# Designing a minibinder against Strongyloidoidea ferrochelatase

The target is ferrochelatase from Strongyloidoidea: MSSNNNVKIQSYLVYLKSLVSNHVKLPVNINSIKRTSKTGIIIINTGTPKSYGYWDLRRYLEEFLTDQRVIEISKFIWYPILYLFILPIRPFKKRNCYKSIWNMEKDESPLLTLSRNQCDKIIENLSSKIKSPFIVDWAFRYGPHNIEERINVLVNEGCDKLVILPLFPHYSQATVGGACDEVYRTMLKLRYQPALRIVPPYYKIEKYIEVIGNSVLKKLTNDNIPLEVLIFSYHGIPLKYSQKGDPYGYQCHETTEYITNYIKNIIEKEPSKYNPLPYTVTSYSSRFGPLEWLKPYTDDVVTNLGKKGCKSLGIISPSFHTDCLETWEELRDELGELFIKLSNGGNFVFIDSLNDTKDSIDLLCQLIDSNNF

The starting minibinder is: DDDDEEELKEKILKMVSYLIKNDFDDDEIWDFAFYAASTGDLDEIEEYAKDIFDKDGNDNYDEFLDYVFN

Co-folded model of the target and the binder:
Amino acid sequence: MSSNNNVKIQSYLVYLKSLVSNHVKLPVNINSIKRTSKTGIIIINTGTPKSYGYWDLRRYLEEFLTDQRVIEISKFIWYPILYLFILPIRPFKKRNCYKSIWNMEKDESPLLTLSRNQCDKIIENLSSKIKSPFIVDWAFRYGPHNIEERINVLVNEGCDKLVILPLFPHYSQATVGGACDEVYRTMLKLRYQPALRIVPPYYKIEKYIEVIGNSVLKKLTNDNIPLEVLIFSYHGIPLKYSQKGDPYGYQCHETTEYITNYIKNIIEKEPSKYNPLPYTVTSYSSRFGPLEWLKPYTDDVVTNLGKKGCKSLGIISPSFHTDCLETWEELRDELGELFIKLSNGGNFVFIDSLNDTKDSIDLLCQLIDSNNF
Amino acid sequence: DDDDEEELKEKILKMVSYLIKNDFDDDEIWDFAFYAASTGDLDEIEEYAKDIFDKDGNDNYDEFLDYVFN
């Protein structure tokens, strides 16, 4: 009885050992991929050239001008024109614009400086609130630090969950659409795909309206020169994109309406603290080429106001969460100087984008939290 | 049609080349090139080019057409 039980147990153990001894070994170590449960958080923006040097600008322009989400033209016709004539010459024109706003201390674009600061401040804010492992990074659609590169880095660091925050409050195919395309293309290449959440456009989220509205209200206190007009300037898109179903123009008008109502309500509650509400106008900037874009054009509005006797003008650019070439060089500097000239020394107020302010970081963290796993 | 698209591309490249060689403003060249590539109608492209010459007070429009089409 007992010797039979011992033989059976030994036979069973011999069988089990044979399974281990003869087994094809699983990979011992995959050093390029950590197996930890982390959440990766990626803030996406348009991007910047590496420098304002000719070749860095040319490479940046090539990426931008070959994106079919931005340039919806036949490659057969467009690419010969682009590579033979535009790309060789255009960087010479653009370099002075980029140099005029360049962060000379760090030798980088302000978009890069502010993107890094946003990530650092988000880490600081979330570390006091969230105990789960997480990584915060930024990525650009164009230029260095691109979406594919940063997703791969985070996956290799053990992120099995990704929260993507496109820093575009309003949806357009040229912005959110193009950024999402690159995220999806990258995900399709991965053997082990992380779970994915993309933060929706936040153009009417209560916190966003409050943060933007409060930045405006700081310029409307009674110790400031009263504004006659406040332009809400949004990056333009071709009219054809709106006709094909882009909701962008409608979302921009809703943002202007919600911010204006928010400001109006605050001024009515504290009328001795604030100047009167300025006239508010929605307009669109940064069109290129001769095709029709969403109207009215910001440069036309500024020109007409200056010529027609406006003496005090403010501008804010809600579609730009982070300041860049299109806000500082175009709106603040070029259009500001134009208005002052045409109005014979009128008052011009540029209102900064949200950037990395405390209120901006509180908003970004709320958006991340609302879309976290 | 592939033959029509190739002919259009050839004419547009000649037009842009002429504007560059004759020192037209870079913004005018950019606007022309983008308009031409997006329009696909040679008559409209020629009309847009004529407007550029007229705006600049440039009398060489007939020379431009000769360069492109001959």

All structures and binding effects described here come from computation, not from experiments.

## 1. What happens when two serines become alanine?

With Ser17→Ala and Ser38→Ala in the binder, predicted binding is essentially unchanged. Position 17, in helix 1, still touches the target's Phe85, and position 38, in helix 2, still meets its Ile73. Neither contact seems to need a hydroxyl. The starting design remains the baseline.

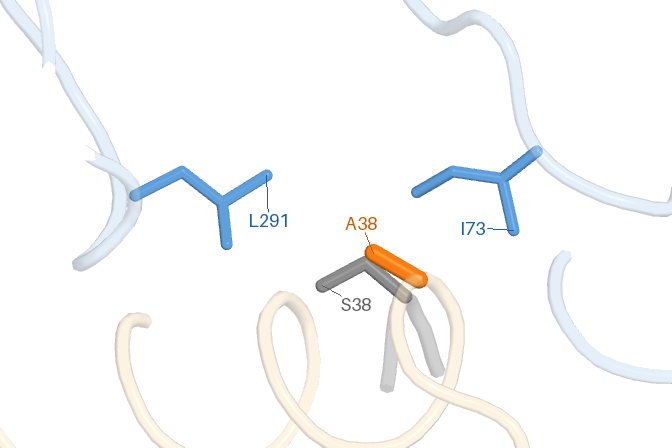
Ser38→Ala near the target's Ile73 and Leu291, with the old side chain gray, the new one orange and target residues blue. Each close-up shows one of several predicted models, with close polar atoms joined by dashes; some don't hold up in repeat predictions, and the text doesn't count them.

## 2. Does the length of residue 20 matter?

Ile20→Val, in helix 1, is predicted to bind better. Both side chains rest against the target's Phe85 and Ile89, so the contacts do not explain the gain, though the shorter one may fit more comfortably. This variant becomes the baseline.

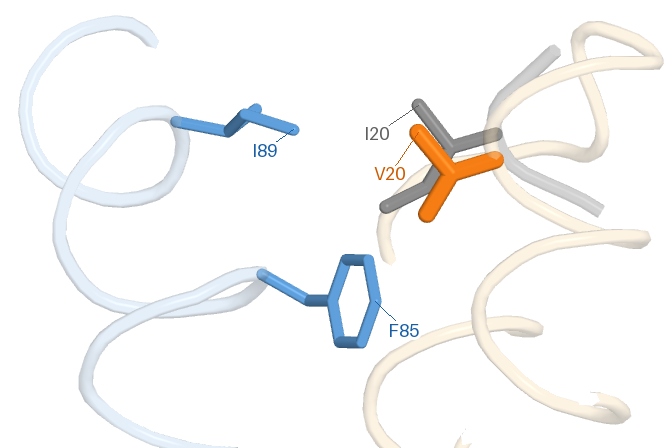
Ile20→Val beside the target's Phe85 and Ile89.

## 3. What does methionine do at position 26?

Asp26→Met weakens predicted binding. In the baseline, this helix 2 aspartate only grazes the target's Ile89 and Arg90. Methionine settles against Ile89, but the binder's Asp27 loses its salt bridge to Arg90, and its Ala37 leaves the target's Ile73. Negative charge probably suits this spot better than added hydrophobic surface, and Asp26 stays.

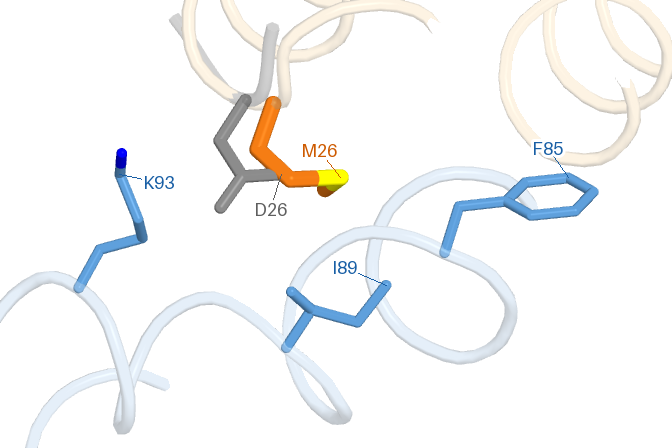
Asp26→Met with the target's Phe85, Ile89 and Lys93.

## 4. How does glutamate fare at position 13?

Leu13→Glu is predicted to be damaging. Leucine lies across the target's Pro80, Ile81 and Phe85, whereas glutamate merely brushes Pro80 and Phe85. The binder's Lys9 picks up Pro80, but this nonpolar patch likely offers a carboxylate nothing to replace its water. Leu13 is kept.

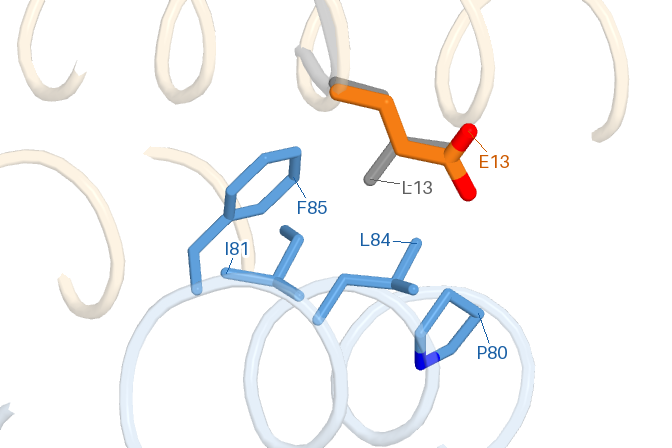
Leu13→Glu facing the target's Pro80, Ile81, Leu84 and Phe85.

## 5. What follows from changing positions 16 and 48?

Combining Val16→Tyr and Tyr48→Leu makes predicted binding far weaker. Previously, Val16 in helix 1 touched the target's Phe85, and Tyr48 in helix 3 touched its Pro290. The variant has no reliably modelled binding position. Crowding by the new tyrosine is plausible, but either substitution could be responsible, and neither is retained.

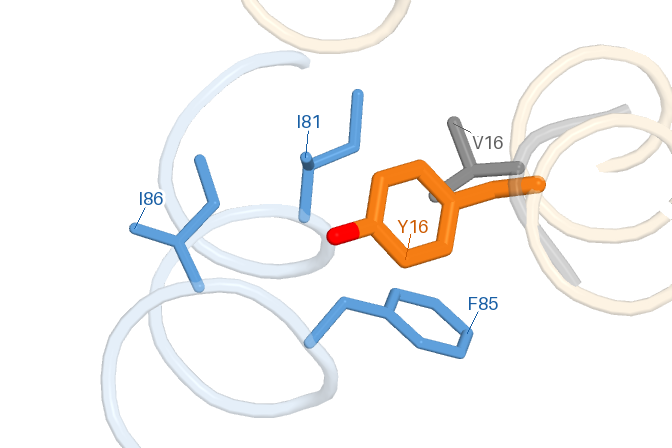
Val16→Tyr near the target's Ile81, Phe85 and Ile86.

## 6. What does an aromatic ring do at position 9?

Lys9→Tyr is predicted to be tolerated, with no clear gain. Tyrosine meets the target's Phe76 and Ile77, just as lysine does. The binder's Ile12, Leu13 and Ala37 gain contact with Ile77, while Ile12 loses the target's Ile81. The positive charge appears dispensable, and the baseline stands.

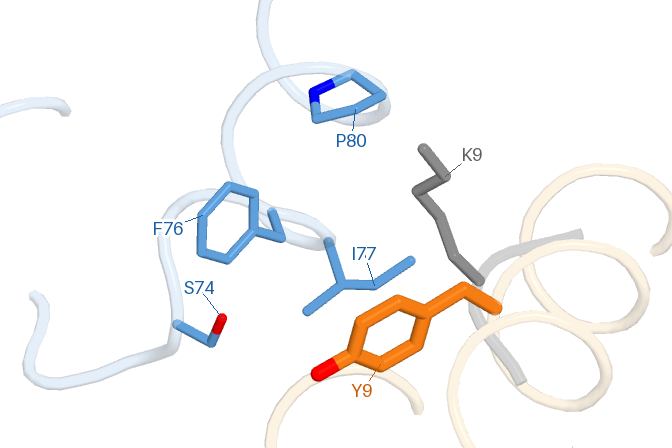
Lys9→Tyr with the target's Ser74, Phe76, Ile77 and Pro80.

## 7. What comes of adding two hydroxyls to helix 2?

With Ala33→Ser and Phe34→Tyr together, predicted binding is stronger. Serine, like alanine, only skims the target's Trp78, Ile81 and Ile86. Tyrosine gives up Trp78 but keeps the ring's other target partners: Ile71, Ile73 and the loop from Phe288 to Leu291.

Nearby, the binder's Trp30 gains a hydrogen bond to the backbone of the target's Phe288. That may account for the improvement, though neither substitution can be credited alone. Both enter the baseline.

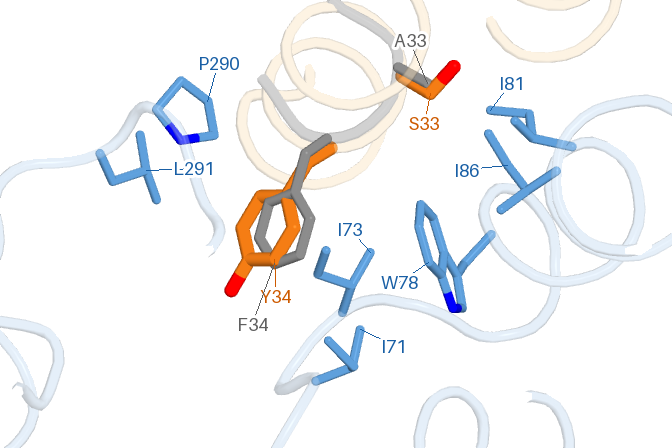
Phe34→Tyr and Ala33→Ser among the target's Ile71, Ile73, Trp78, Ile81, Ile86, Pro290 and Leu291.

## 8. What if positions 30 and 34 trade their rings for smaller groups?

The variant with Trp30→Met and Tyr34→Ala is predicted to bind worse. Methionine keeps tryptophan's contacts with the target's Leu65, Trp78, Ile86, Arg90 and Phe288, but lacks the indole NH for the backbone hydrogen bond. Alanine retains only Phe288 from tyrosine's broad footprint.

The binder's Asp31 gains a hydrogen bond to the target's Gly289 backbone, apparently too little to compensate. Both rings stay, although their separate contributions are unresolved.

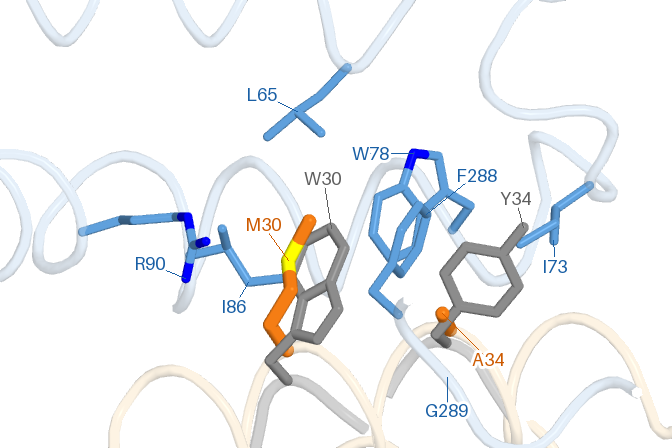
Trp30→Met and Tyr34→Ala with the target's Leu65, Ile73, Trp78, Ile86, Arg90, Phe288 and Gly289.

## 9. How does leucine fare at positions 5 and 38?

Glu5→Leu with Ser38→Leu gives weaker predicted binding. Leu5 keeps the target's Phe76 and adds Ile77, but cannot make glutamate's hydrogen bond to Ser74. Leu38 reaches the target's Leu291 as well as Ile73, while the binder's Tyr35 loses Leu291 and its Trp30 loses the backbone hydrogen bond. The added packing may not repay those losses, and the pair is dropped.

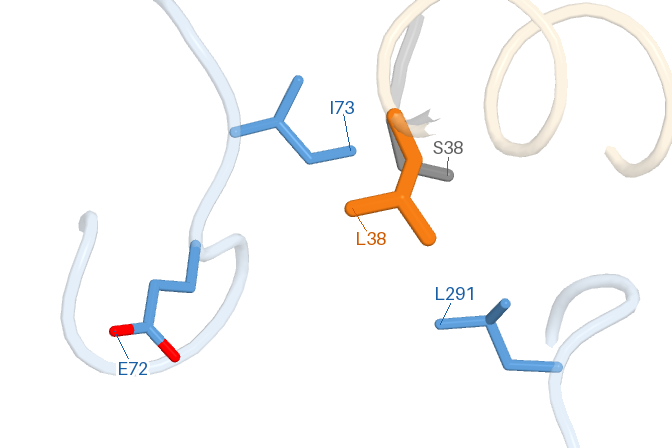
Ser38→Leu beside the target's Glu72, Ile73 and Leu291.

## 10. What does alanine do at position 16?

Val16→Ala is predicted to bind worse. Valine spans the target's Ile81 and Phe85, but alanine reaches only Phe85. A lone methyl group probably leaves this hydrophobic site underfilled, so the baseline keeps valine.

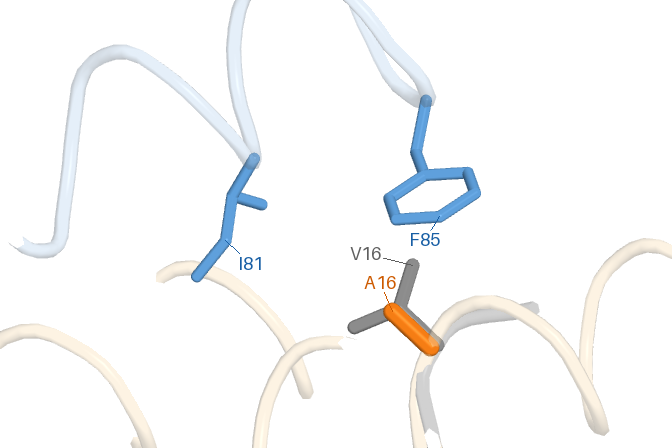
Val16→Ala next to the target's Ile81 and Phe85.

## 11. What happens with larger residues at positions 27 and 38?

Together, Asp27→Tyr and Ser38→Ile are predicted to be severely damaging. Aspartate forms a salt bridge with the target's Arg90, while tyrosine finds no lasting partner. Ile38 adds the target's Leu291 to Ile73, but Trp30's hydrogen bond disappears, and the binder's Lys9 and Val16 lose the target's Ile77 and Ile81, respectively. Lost charge pairing and a shifted fit could both contribute. The baseline is unchanged.

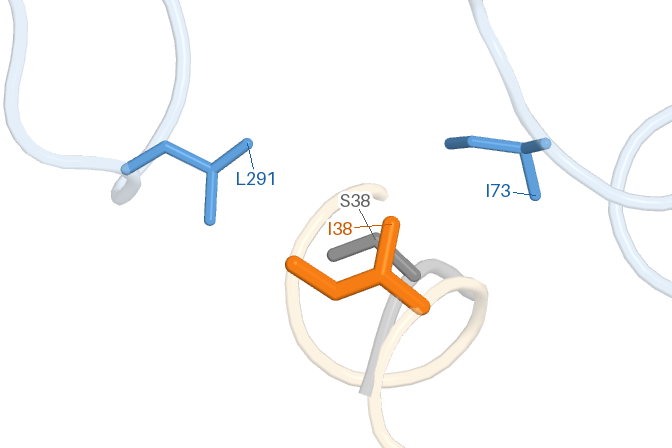
Ser38→Ile with the target's Ile73 and Leu291.

## 12. Does a longer acid at position 54 matter?

Asp54→Glu leaves predicted binding about the same. Neither residue makes steady contact with the target from this spot in helix 3, and the charge is preserved. The binder's Tyr34 loses contact with the target's Gly289 at no apparent cost. The substitution is not adopted.

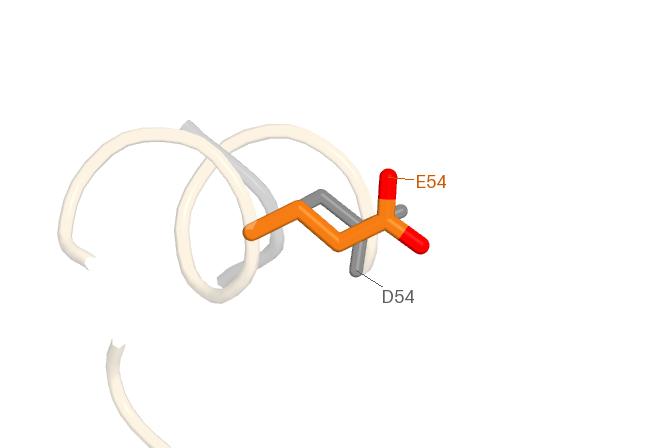
Asp54→Glu, with no target residue close enough to be drawn.

## 13. What do three leucines do along helix 1?

The combination of Lys9→Leu, Ile12→Leu and Val16→Leu is predicted to be advantageous. Leu9 adds the target's Pro80 to lysine's partners, Phe76 and Ile77. Leu12 keeps the target's Ile81, and Leu16 keeps both Ile81 and Phe85, although the binder's Leu13 and Ser17 let go of Ile81 and Phe85, respectively.

Leucine favors helices and may match this nonpolar surface more closely, but the gain belongs to the set. All three join the baseline.

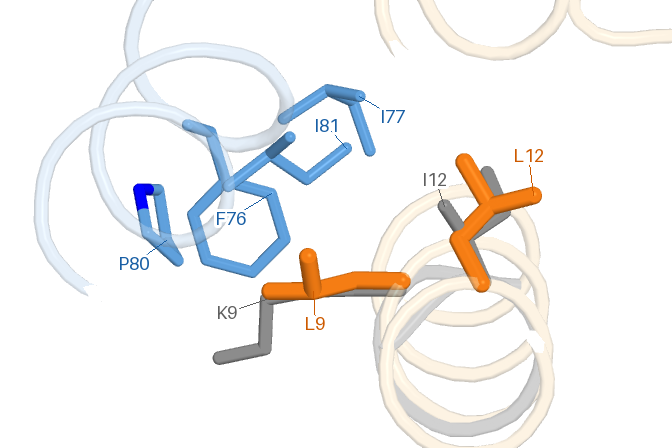
Lys9→Leu and Ile12→Leu against the target's Phe76, Ile77, Pro80 and Ile81.

## 14. How does leucine fare at position 33?

After Ser33→Leu, predicted binding is much weaker. Serine sits just within reach of the target's Trp78, Ile81 and Ile86, but with leucine the complex cannot be modelled with confidence. Since alanine and serine both fit, the space is probably too tight for a large side chain. Ser33 stays.

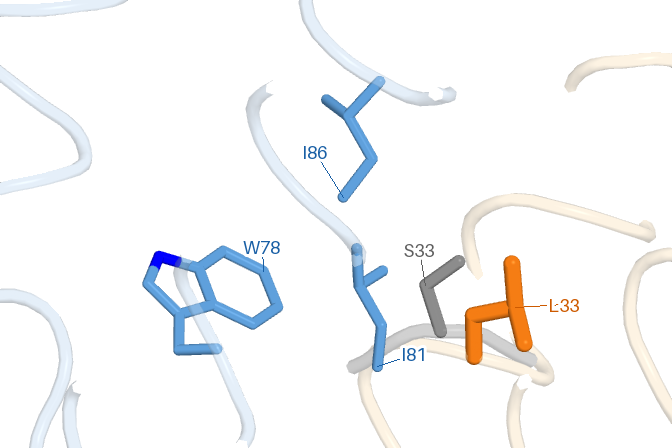
Ser33→Leu beside the target's Trp78, Ile81 and Ile86.

## 15. What follows from changing positions 5, 13 and 38?

With Glu5→His, Leu13→Glu and Ser38→Tyr, the binder is predicted to bind far worse. His5 touches the target's Ile77 but gives up Phe76 and the Ser74 hydrogen bond. Glu13 puts a charge against the target's Phe85. Tyr38 packs against the target's Ile73, Lys240 and Leu291 and hydrogen-bonds to Lys240, yet the binder's Glu6 and Leu9 lose Phe76, and its Leu12 loses Ile81.

Helix 1 seems to loosen. Glu13 is a likely contributor, given its predicted cost alone in variant 4. None of these substitutions is kept.

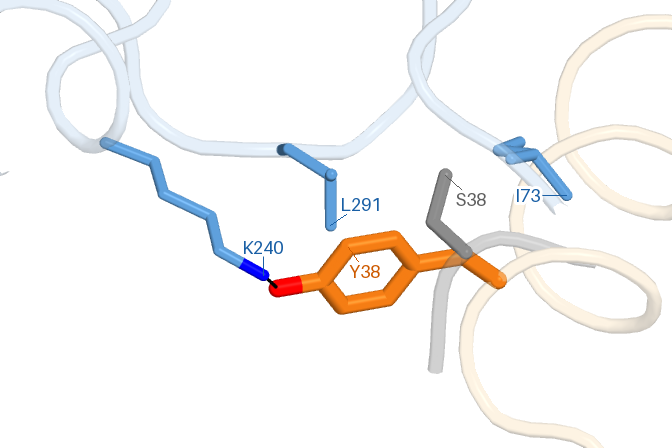
Ser38→Tyr with the target's Ile73, Lys240 and Leu291.

## The final design

Variant 13 is the best overall, carrying Lys9→Leu, Ile12→Leu, Val16→Leu, Ile20→Val, Ala33→Ser and Phe34→Tyr. It is predicted to bind far better than the starting design, with a confidently modelled interface.

Its sequence is: DDDDEEELLEKLLKMLSYLVKNDFDDDEIWDFSYYAASTGDLDEIEEYAKDIFDKDGNDNYDEFLDYVFN

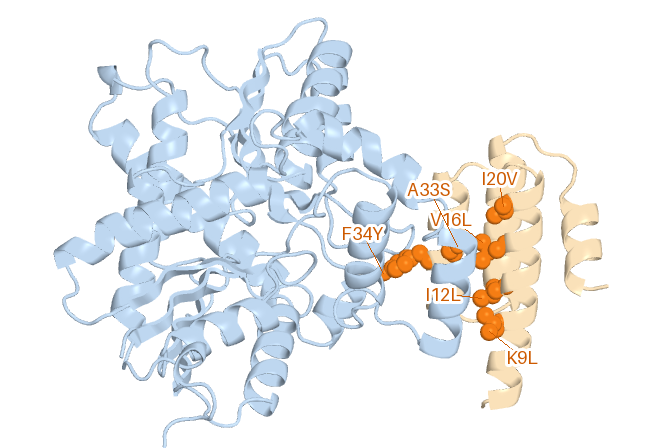
The final complex, with the target pale blue, the binder pale orange and side chains that differ from the start as orange spheres.

## What this target wants from a binder

Along the binder's helix 1, the predictions favor medium-sized hydrophobic residues: leucines at 9, 12, 13 and 16, and valine at 20. These cover the target's Phe76, Ile77, Pro80, Ile81 and Phe85. On helix 2, they favor the aromatic Trp30 and Tyr34 against the target's Phe288–Leu291 loop and neighboring nonpolar residues, with a small side chain at 33. The preferred polar contacts pair the binder's Asp26 and Asp27 with the target's Arg90, and its Glu5 with the target's Ser74.

The predictions argue against glutamate at binder position 13, alanine at 16, methionine at 26 and bulk at 33. Tyrosine at 16, replacements for Glu5 or Asp27, and large residues at 38 also look risky, though each appears only alongside other substitutions.